Antibody mutations against a putative phage head-tail adaptor

An isoleucine on one strand of the target lay where both chains of the starting antibody converged, with a tyrosine and a pair of leucines nearby and charged residues around them. The target was a putative SPP1-family phage head-tail adaptor from Eubacteriales, and the binder was an Fv. Nothing here was made or assayed, and all structures and binding effects are computed.

Target sequence: MFYNKKIYLLEEVPGYVDDYGIYHEAGEEIKKSIKCDVQPYSTERLYRDYGFNDKVTKRVFCDKDDDIKTGVKCLYQGEKYVITRVIEWDDYMEVMLYAE

Starting Fv: VH: EVQLVESGPALVKPTQTLTLTCSFSGFSLSALGITVSWIRQPPGKALEWLALIASIKGDDYITYSSSLKTRLTISKDTSKSQVVLTMTNMDPVDTATYYCARLEGPKGVYRYYLALWGRGTLVTVSS VL: QPVLTQPPSASGTPGQRVTISCSGSSSIIDGKGFSWYQQVPGTAPKLLIYGSSNRPSGVPDRFSGSKSATSASLAISGLQSEDEADYYCAAKDYRRVFGTVFGGGTKLTVL

Modelled complex:
Amino acid sequence: MFYNKKIYLLEEVPGYVDDYGIYHEAGEEIKKSIKCDVQPYSTERLYRDYGFNDKVTKRVFCDKDDDIKTGVKCLYQGEKYVITRVIEWDDYMEVMLYAE
Amino acid sequence: EVQLVESGPALVKPTQTLTLTCSFSGFSLSALGITVSWIRQPPGKALEWLALIASIKGDDYITYSSSLKTRLTISKDTSKSQVVLTMTNMDPVDTATYYCARLEGPKGVYRYYLALWGRGTLVTVSS
Amino acid sequence: QPVLTQPPSASGTPGQRVTISCSGSSSIIDGKGFSWYQQVPGTAPKLLIYGSSNRPSGVPDRFSGSKSATSASLAISGLQSEDEADYYCAAKDYRRVFGTVFGGGTKLTVL
């Protein structure tokens, strides 16, 4: 695999009250970057290729990473996606992304 | 004291590449969560967001205005305390005051508002 | 492309209360964090309201902000001649973390 692209994993940060008593709403922060290859893909192709019914608009190939899980949100080219399926292979992951 | 100052040419000819530098003091670009953005304002017109660069663990996060993405490049030089914006193929409609600004959230957790602005630098695109 | 809509102008007399509206689309605008900026002509914008309703230090309490879904409102009570300026709302672009969408601006005139 030739990994010349990046996705950025997001994590939810809870709301909190600061030292001055001001409430700050929950938000999203960028946790880390993942070097990868990203390809167009589709819900129809996922079902045809693997028999899964998850929604998909991109698929990602990357090294294994413990933070890559179904339901995790990420950014690709500044746009937000959710991970809808993870397929682990011996030496790499295949990750399905859906644009919300 | 935290400060941001824009610098670059006041006059650019059509088709040339514009390079703008945002120089700052009082904070480190390598600190996690520090985010710097570029905004422009044509004379008498509204503010337009251009791009940002944010420091993350072991990397940078960069995003651009979708309408200008093919013309913009943003980078940082932590050792010089600078953020650099490059915009290719300048046209007279790109005449504007260009601002850099630091996005701030409480304790660096949320980066949704432009807390600290530079004074701006006017760039005129004319032959 | 994403849009926050503001009235192009507003006016009031000294001592009155003026409100400036800001509305956007739910598909693009994350309603969690509106901000407002004041721009006196010839100067850089200044942060006036963040997190939809919070004032930074140094901003008078006659400035207040509120939100509803993908809309926001700035209120200025006890209007003063020095409040004559352009006012911009901004919000997070839902699809681009840290991306900013600005409104078109409102020119406030104090009569």

Numbering runs sequentially along each chain. Binder residues carry VH or VL, and unprefixed residues belong to the target. At the start, CDR-H2 covered Y8 and the isoleucine, I30, while CDR-H3 reached Y16, H24 and E29, and CDR-L3 met L10, L75 and E79. Each trial was compared with the reference, the best design up to that point.

Trial 1 combined VH K57P, at a lysine that grazed K31, with VH R111N, at an arginine salt-bridged to E29. The predicted affinity class was improved, and this became the reference. The proline brushed I30 and K31, the asparagine held no steady contact, and VH P106 and VH K107 gained packing against Y16. Proline may have stiffened CDR-H2 while removing a positive charge near K31, but neither mutation was tried alone.

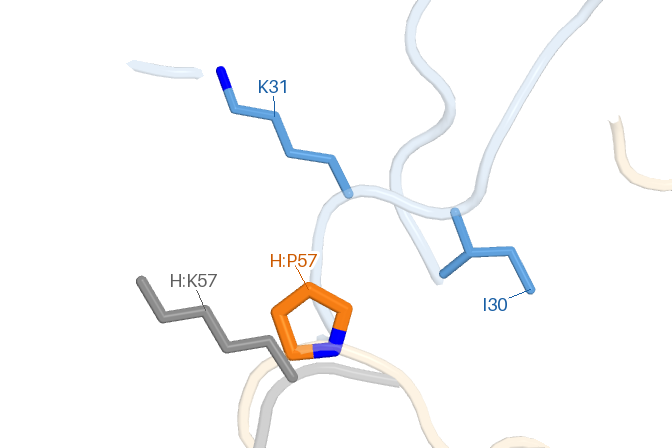
VH K57P beside I30 and K31, with the old side chain gray, the new one orange and target residues blue. Throughout, dashed lines are the polar contacts of just the one model drawn; the text counts only contacts that most of the models share.

Trial 2 made VH D59Q and VH D60T. The first aspartate formed a salt bridge with K6 and hydrogen-bonded and packed with S33, while the second only skimmed Y8. I'd call the pair a heavy loser for predicted binding. No reliable pose emerged. Glutamine cannot supply a countercharge for K6, a plausible cause, though the threonine may have contributed.

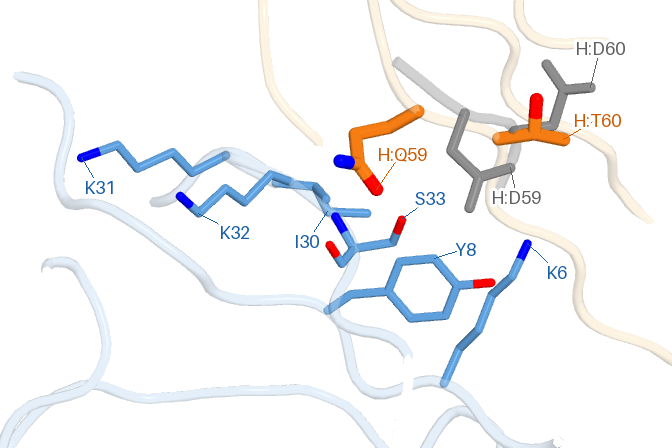
VH D59Q and VH D60T overlaid on the reference pose, near K6, Y8 and S33.

Trial 3 paired VH Y61H, at a ring resting on Y8, I30 and L75, with VH Y110D, at one lightly touching E28 and K80. Bearing these substitutions, the binder was predicted to bind far less strongly. The model could not place it with confidence. Histidine offers less hydrophobic surface than tyrosine, and aspartate would bring a like charge toward E28, so either could have been responsible.

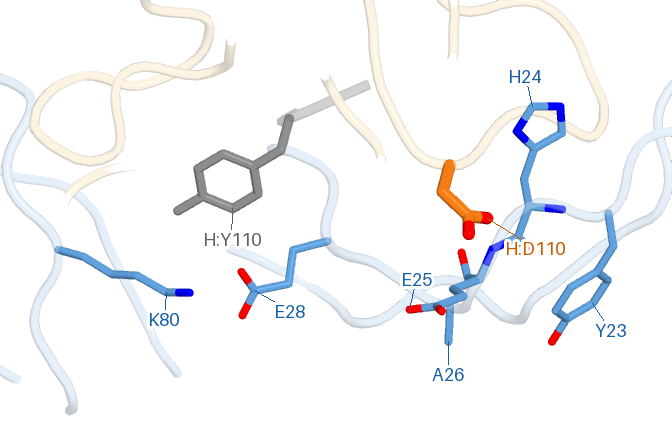
VH Y110D overlaid on the reference pose, near E25, E28 and K80.

Trial 4 replaced the same ring over Y8, I30 and L75 through VH Y61N, and added VL Y94T at a tyrosine just reaching K80. The computed affinity class was severely compromised. There was no trustworthy pose. I suspected the small, polar asparagine more, since VL Y94 had contributed so little contact.

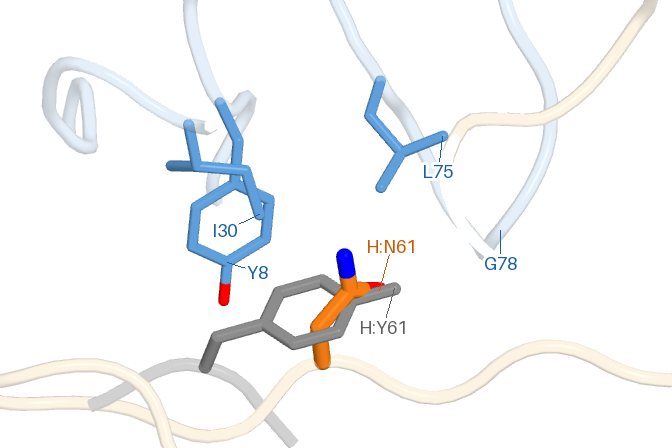
VH Y61N with Y8, I30, L75 and G78.

Trial 5 made VH I56T, where isoleucine lay against Y8 and I30, and VL R96W, where arginine grazed G78. I'd call this a major loser for modelled binding. The binding mode became uncertain. Threonine would put a hydroxyl on a hydrophobic patch, and tryptophan would trade charge for bulk near E79, but the effects could not be separated.

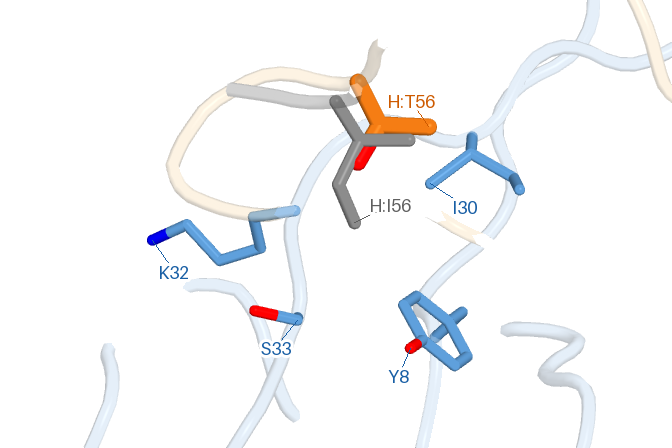
VH I56T with Y8, I30, K32 and S33.

Trial 6 made VH Y61D alone, at the tyrosine covering Y8, I30 and L75. With this substitution, the binder was expected to bind much less strongly. Again no dependable pose was found, and this time a single position accounted for it. Together with the histidine and asparagine variants, this suggested that the patch needed a large, mostly nonpolar side chain.

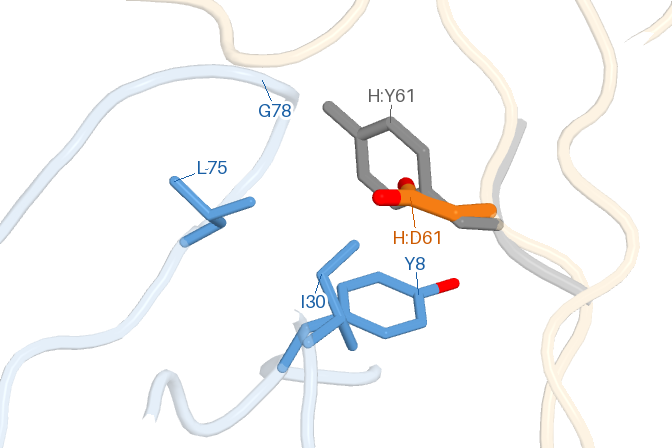
VH Y61D overlaid on the reference pose, near Y8, I30 and L75.

Trial 7 joined VH V109I, at a valine brushing E28 and E29, with VL V97P, at a valine seated on L75. The predicted affinity class was improved, and both mutations entered the reference. The isoleucine packed against both glutamates and made a backbone-to-backbone hydrogen bond with E28. The proline kept the L75 contact, VL R96 gained packing on E79, and VH P106 left Y16. A closer fit along the target strand or a stiffer CDR-L3 could each explain the gain.

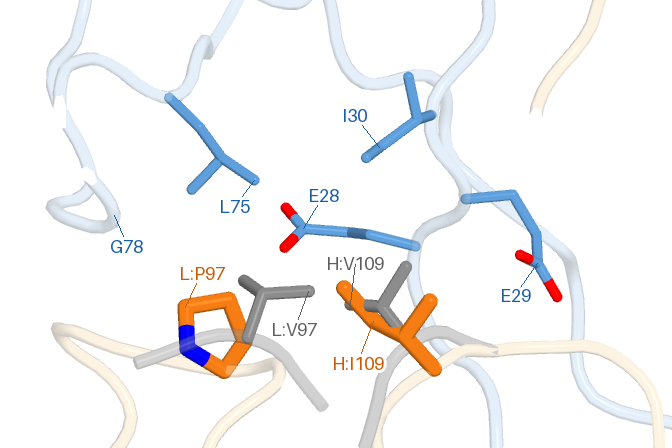
VH V109I and VL V97P with E28, E29, I30 and L75.

Trial 8 made VH I56V, at the isoleucine on Y8 and I30, and VH Y110F, at a tyrosine that now packed on E28 and hydrogen-bonded to E28 and K80. I'd call the pair about neutral for predicted binding, and the reference stayed. Valine retained I30 but lost Y8, and phenylalanine still lay against E28 without the hydrogen bonds. Apparently neither the extra carbon nor the hydroxyl was essential.

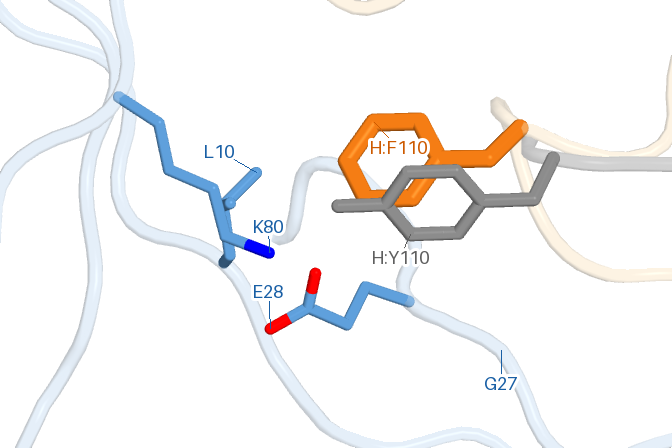
VH Y110F with L10, G27, E28 and K80.

Trial 9 combined VH P57W, at the proline skimming I30 and K31, with VH Y110F, again removing the hydroxyl that bonded to E28 and K80. Bearing both, the binder was modelled as binding less strongly. Tryptophan made no closer contact than proline had, and phenylalanine touched L10 and E28. VH I109 shifted its packing from E28 to I30, VH G108 lost its backbone bond to E29, and VH D59 stopped packing on S33. Since phenylalanine had been tolerated in trial 8, the tryptophan was the likelier cause.

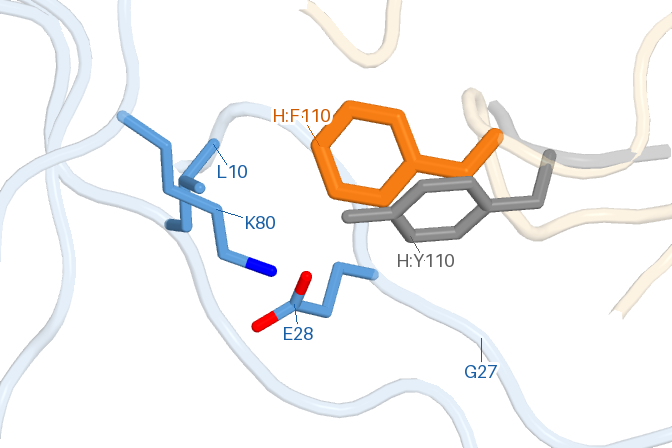
VH Y110F as modelled in trial 9, with L10, E28 and K80.

Trial 10 made VL R95S, at an arginine whose backbone hydrogen-bonded to that of K80. The expected affinity class was compromised. Serine only grazed G78, VL R96 lost its salt bridge and packing with E79, and VH Y110 lost its bond to K80. The arginine had probably helped hold CDR-L3 in place, so its replacement disturbed contacts beyond its own.

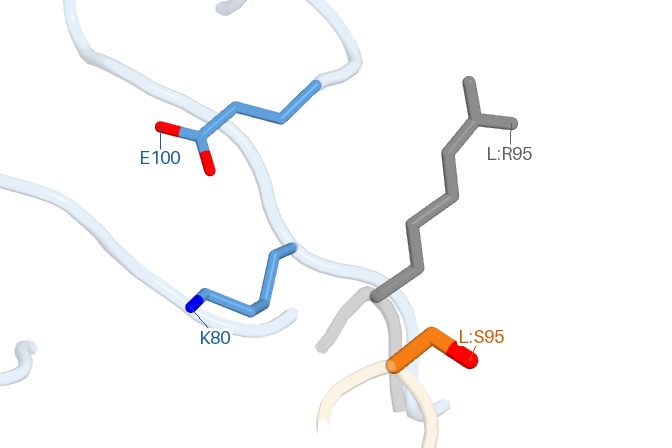
VL R95S with K80 and E100.

Trial 11 paired VH D59P, at the aspartate engaging K6 and S33, with VH G108S, at a glycine whose backbone bonded to E29. I'd call this a heavy loser for computed binding. The complex had no convincing pose. Proline would remove the charge facing K6 and restrict the backbone, while serine might crowd CDR-H3. As in trial 2, VH D59 was implicated without being isolated.

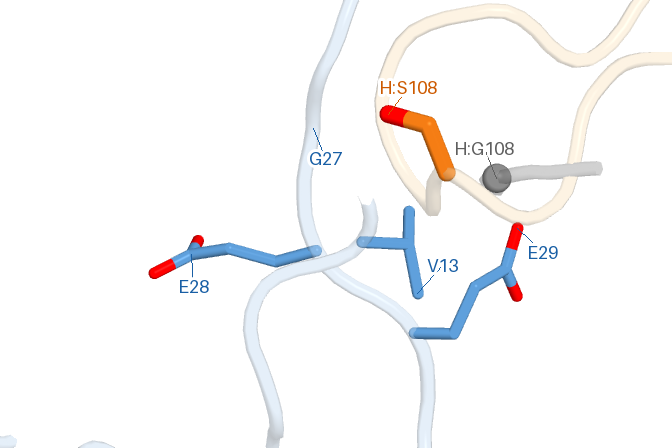
VH G108S with V13, G27, E28 and E29.

Trial 12 made VL K32D, at a CDR-L1 lysine lightly touching E25 and A26. So substituted, the binder was predicted to bind less strongly. The aspartate sat close to E25, and VH P106 came off H24. Repulsion between the carboxylates was the likely reason, even at so marginal a contact.

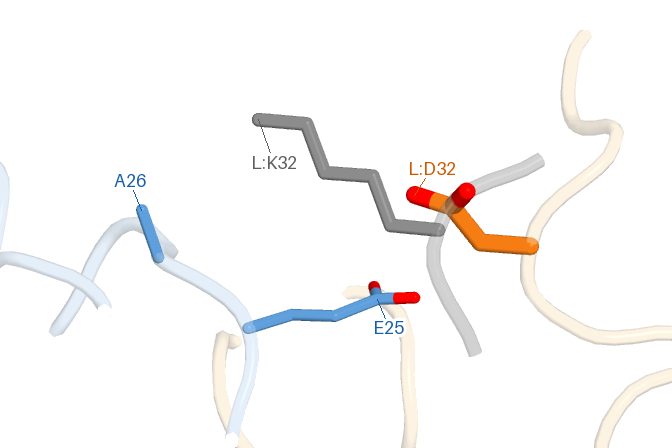
VL K32D with E25 and A26.

Trial 13 made VH Y110S, at the tyrosine lying on E28 and hydrogen-bonded to E28 and K80. The modelled affinity class was improved, and the serine joined the reference. It packed against E28 and bonded to that residue's backbone through both its own backbone and its side chain. VL P97 gained packing on K80 and VL F98 on L10, although VH I109 no longer packed on E28. A small polar residue probably let the loop pair more closely with the strand than either aromatic ring had allowed.

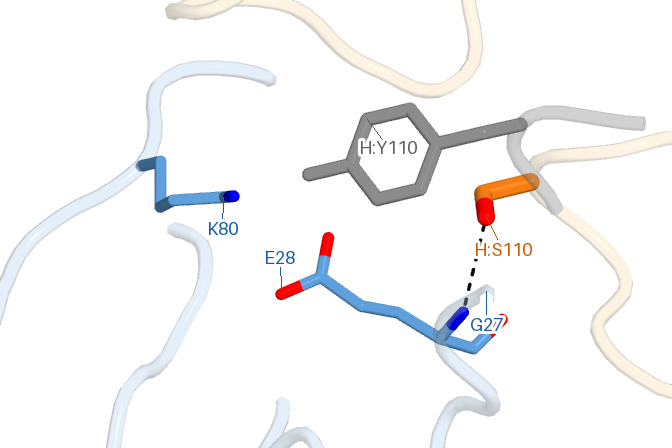
VH Y110S with G27, E28 and K80.

Trial 14 made VH G108S alone, at the glycine backbone-bonded to E29. I'd call it a loser for predicted binding. The new serine touched G27 and bonded to the E28 backbone, but VH S110 lost its side-chain bond and packing there, and VL P97 left K80. The added side chain seemed to displace a more useful arrangement next to it.

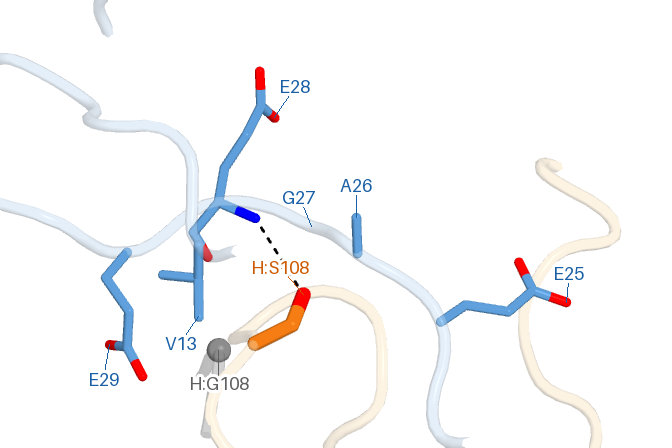
VH G108S as modelled in trial 14, with G27, E28 and E29.

Trial 15 combined VH G105Y, at a glycine with no steady target contact, and VH K107G, at a lysine that packed against Y16 and bonded to it through the backbone. Bearing these substitutions, the binder was expected to bind less strongly. The tyrosine found no lasting partner, and the new glycine only brushed E28. VH S110 lost packing on E28, VL P97 lost K80, and VL R95 lost a salt bridge with E79. Giving up Y16 probably loosened the loop, though the tyrosine may also have altered its shape.

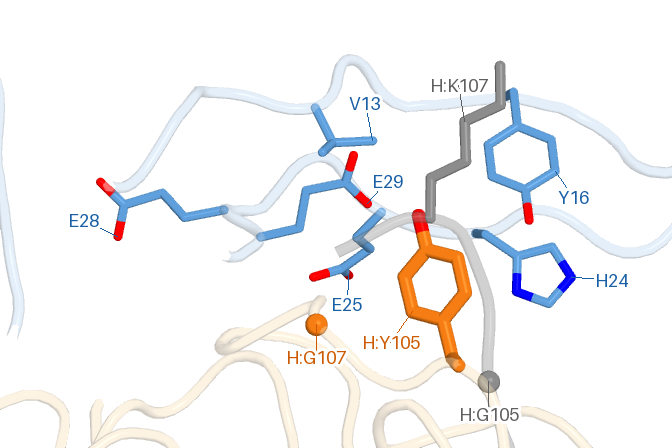
VH K107G and VH G105Y with the reference overlaid on the new pose, near Y16, H24 and E28.

The best design overall came from trial 13 and carried VH K57P, VH R111N, VH V109I, VH Y110S and VL V97P. It was predicted to bind far better than the start, with moderate confidence in the interface. In that model VH N111 also bonded to the backbone of E25, and framework residue VL K67 formed a salt bridge with E25.

Final Fv: VH: EVQLVESGPALVKPTQTLTLTCSFSGFSLSALGITVSWIRQPPGKALEWLALIASIPGDDYITYSSSLKTRLTISKDTSKSQVVLTMTNMDPVDTATYYCARLEGPKGISNYYLALWGRGTLVTVSS VL: QPVLTQPPSASGTPGQRVTISCSGSSSIIDGKGFSWYQQVPGTAPKLLIYGSSNRPSGVPDRFSGSKSATSASLAISGLQSEDEADYYCAAKDYRRPFGTVFGGGTKLTVL

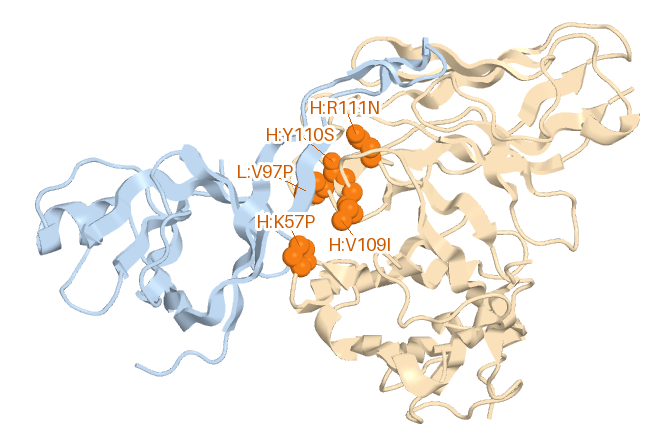
The final complex, with the target pale blue, the binder pale orange and side chains that differ from the start as orange spheres.

The predictions favored hydrophobic cover for Y8, L10, I30 and L75. Tyrosine at VH 61 had the clearest support, accompanied by isoleucine or valine at VH 56 and by VL P97 and VL F98. Along E28 and E29 they favored backbone pairing, with glycine at VH 108, isoleucine at VH 109 and serine at VH 110, and with VH K107 resting on Y16. Around the edge they favored complementary charge, with VH D59 facing K6 and VL R95 and VL R96 near E79. They argued against small polar or charged replacements for VH Y61, a side chain at VH 108, shortening VL R95 to serine and placing an acid beside E25. Less certainly, because the mutations came in pairs, they also argued against bulk at VH 57 and losing the acid at VH 59.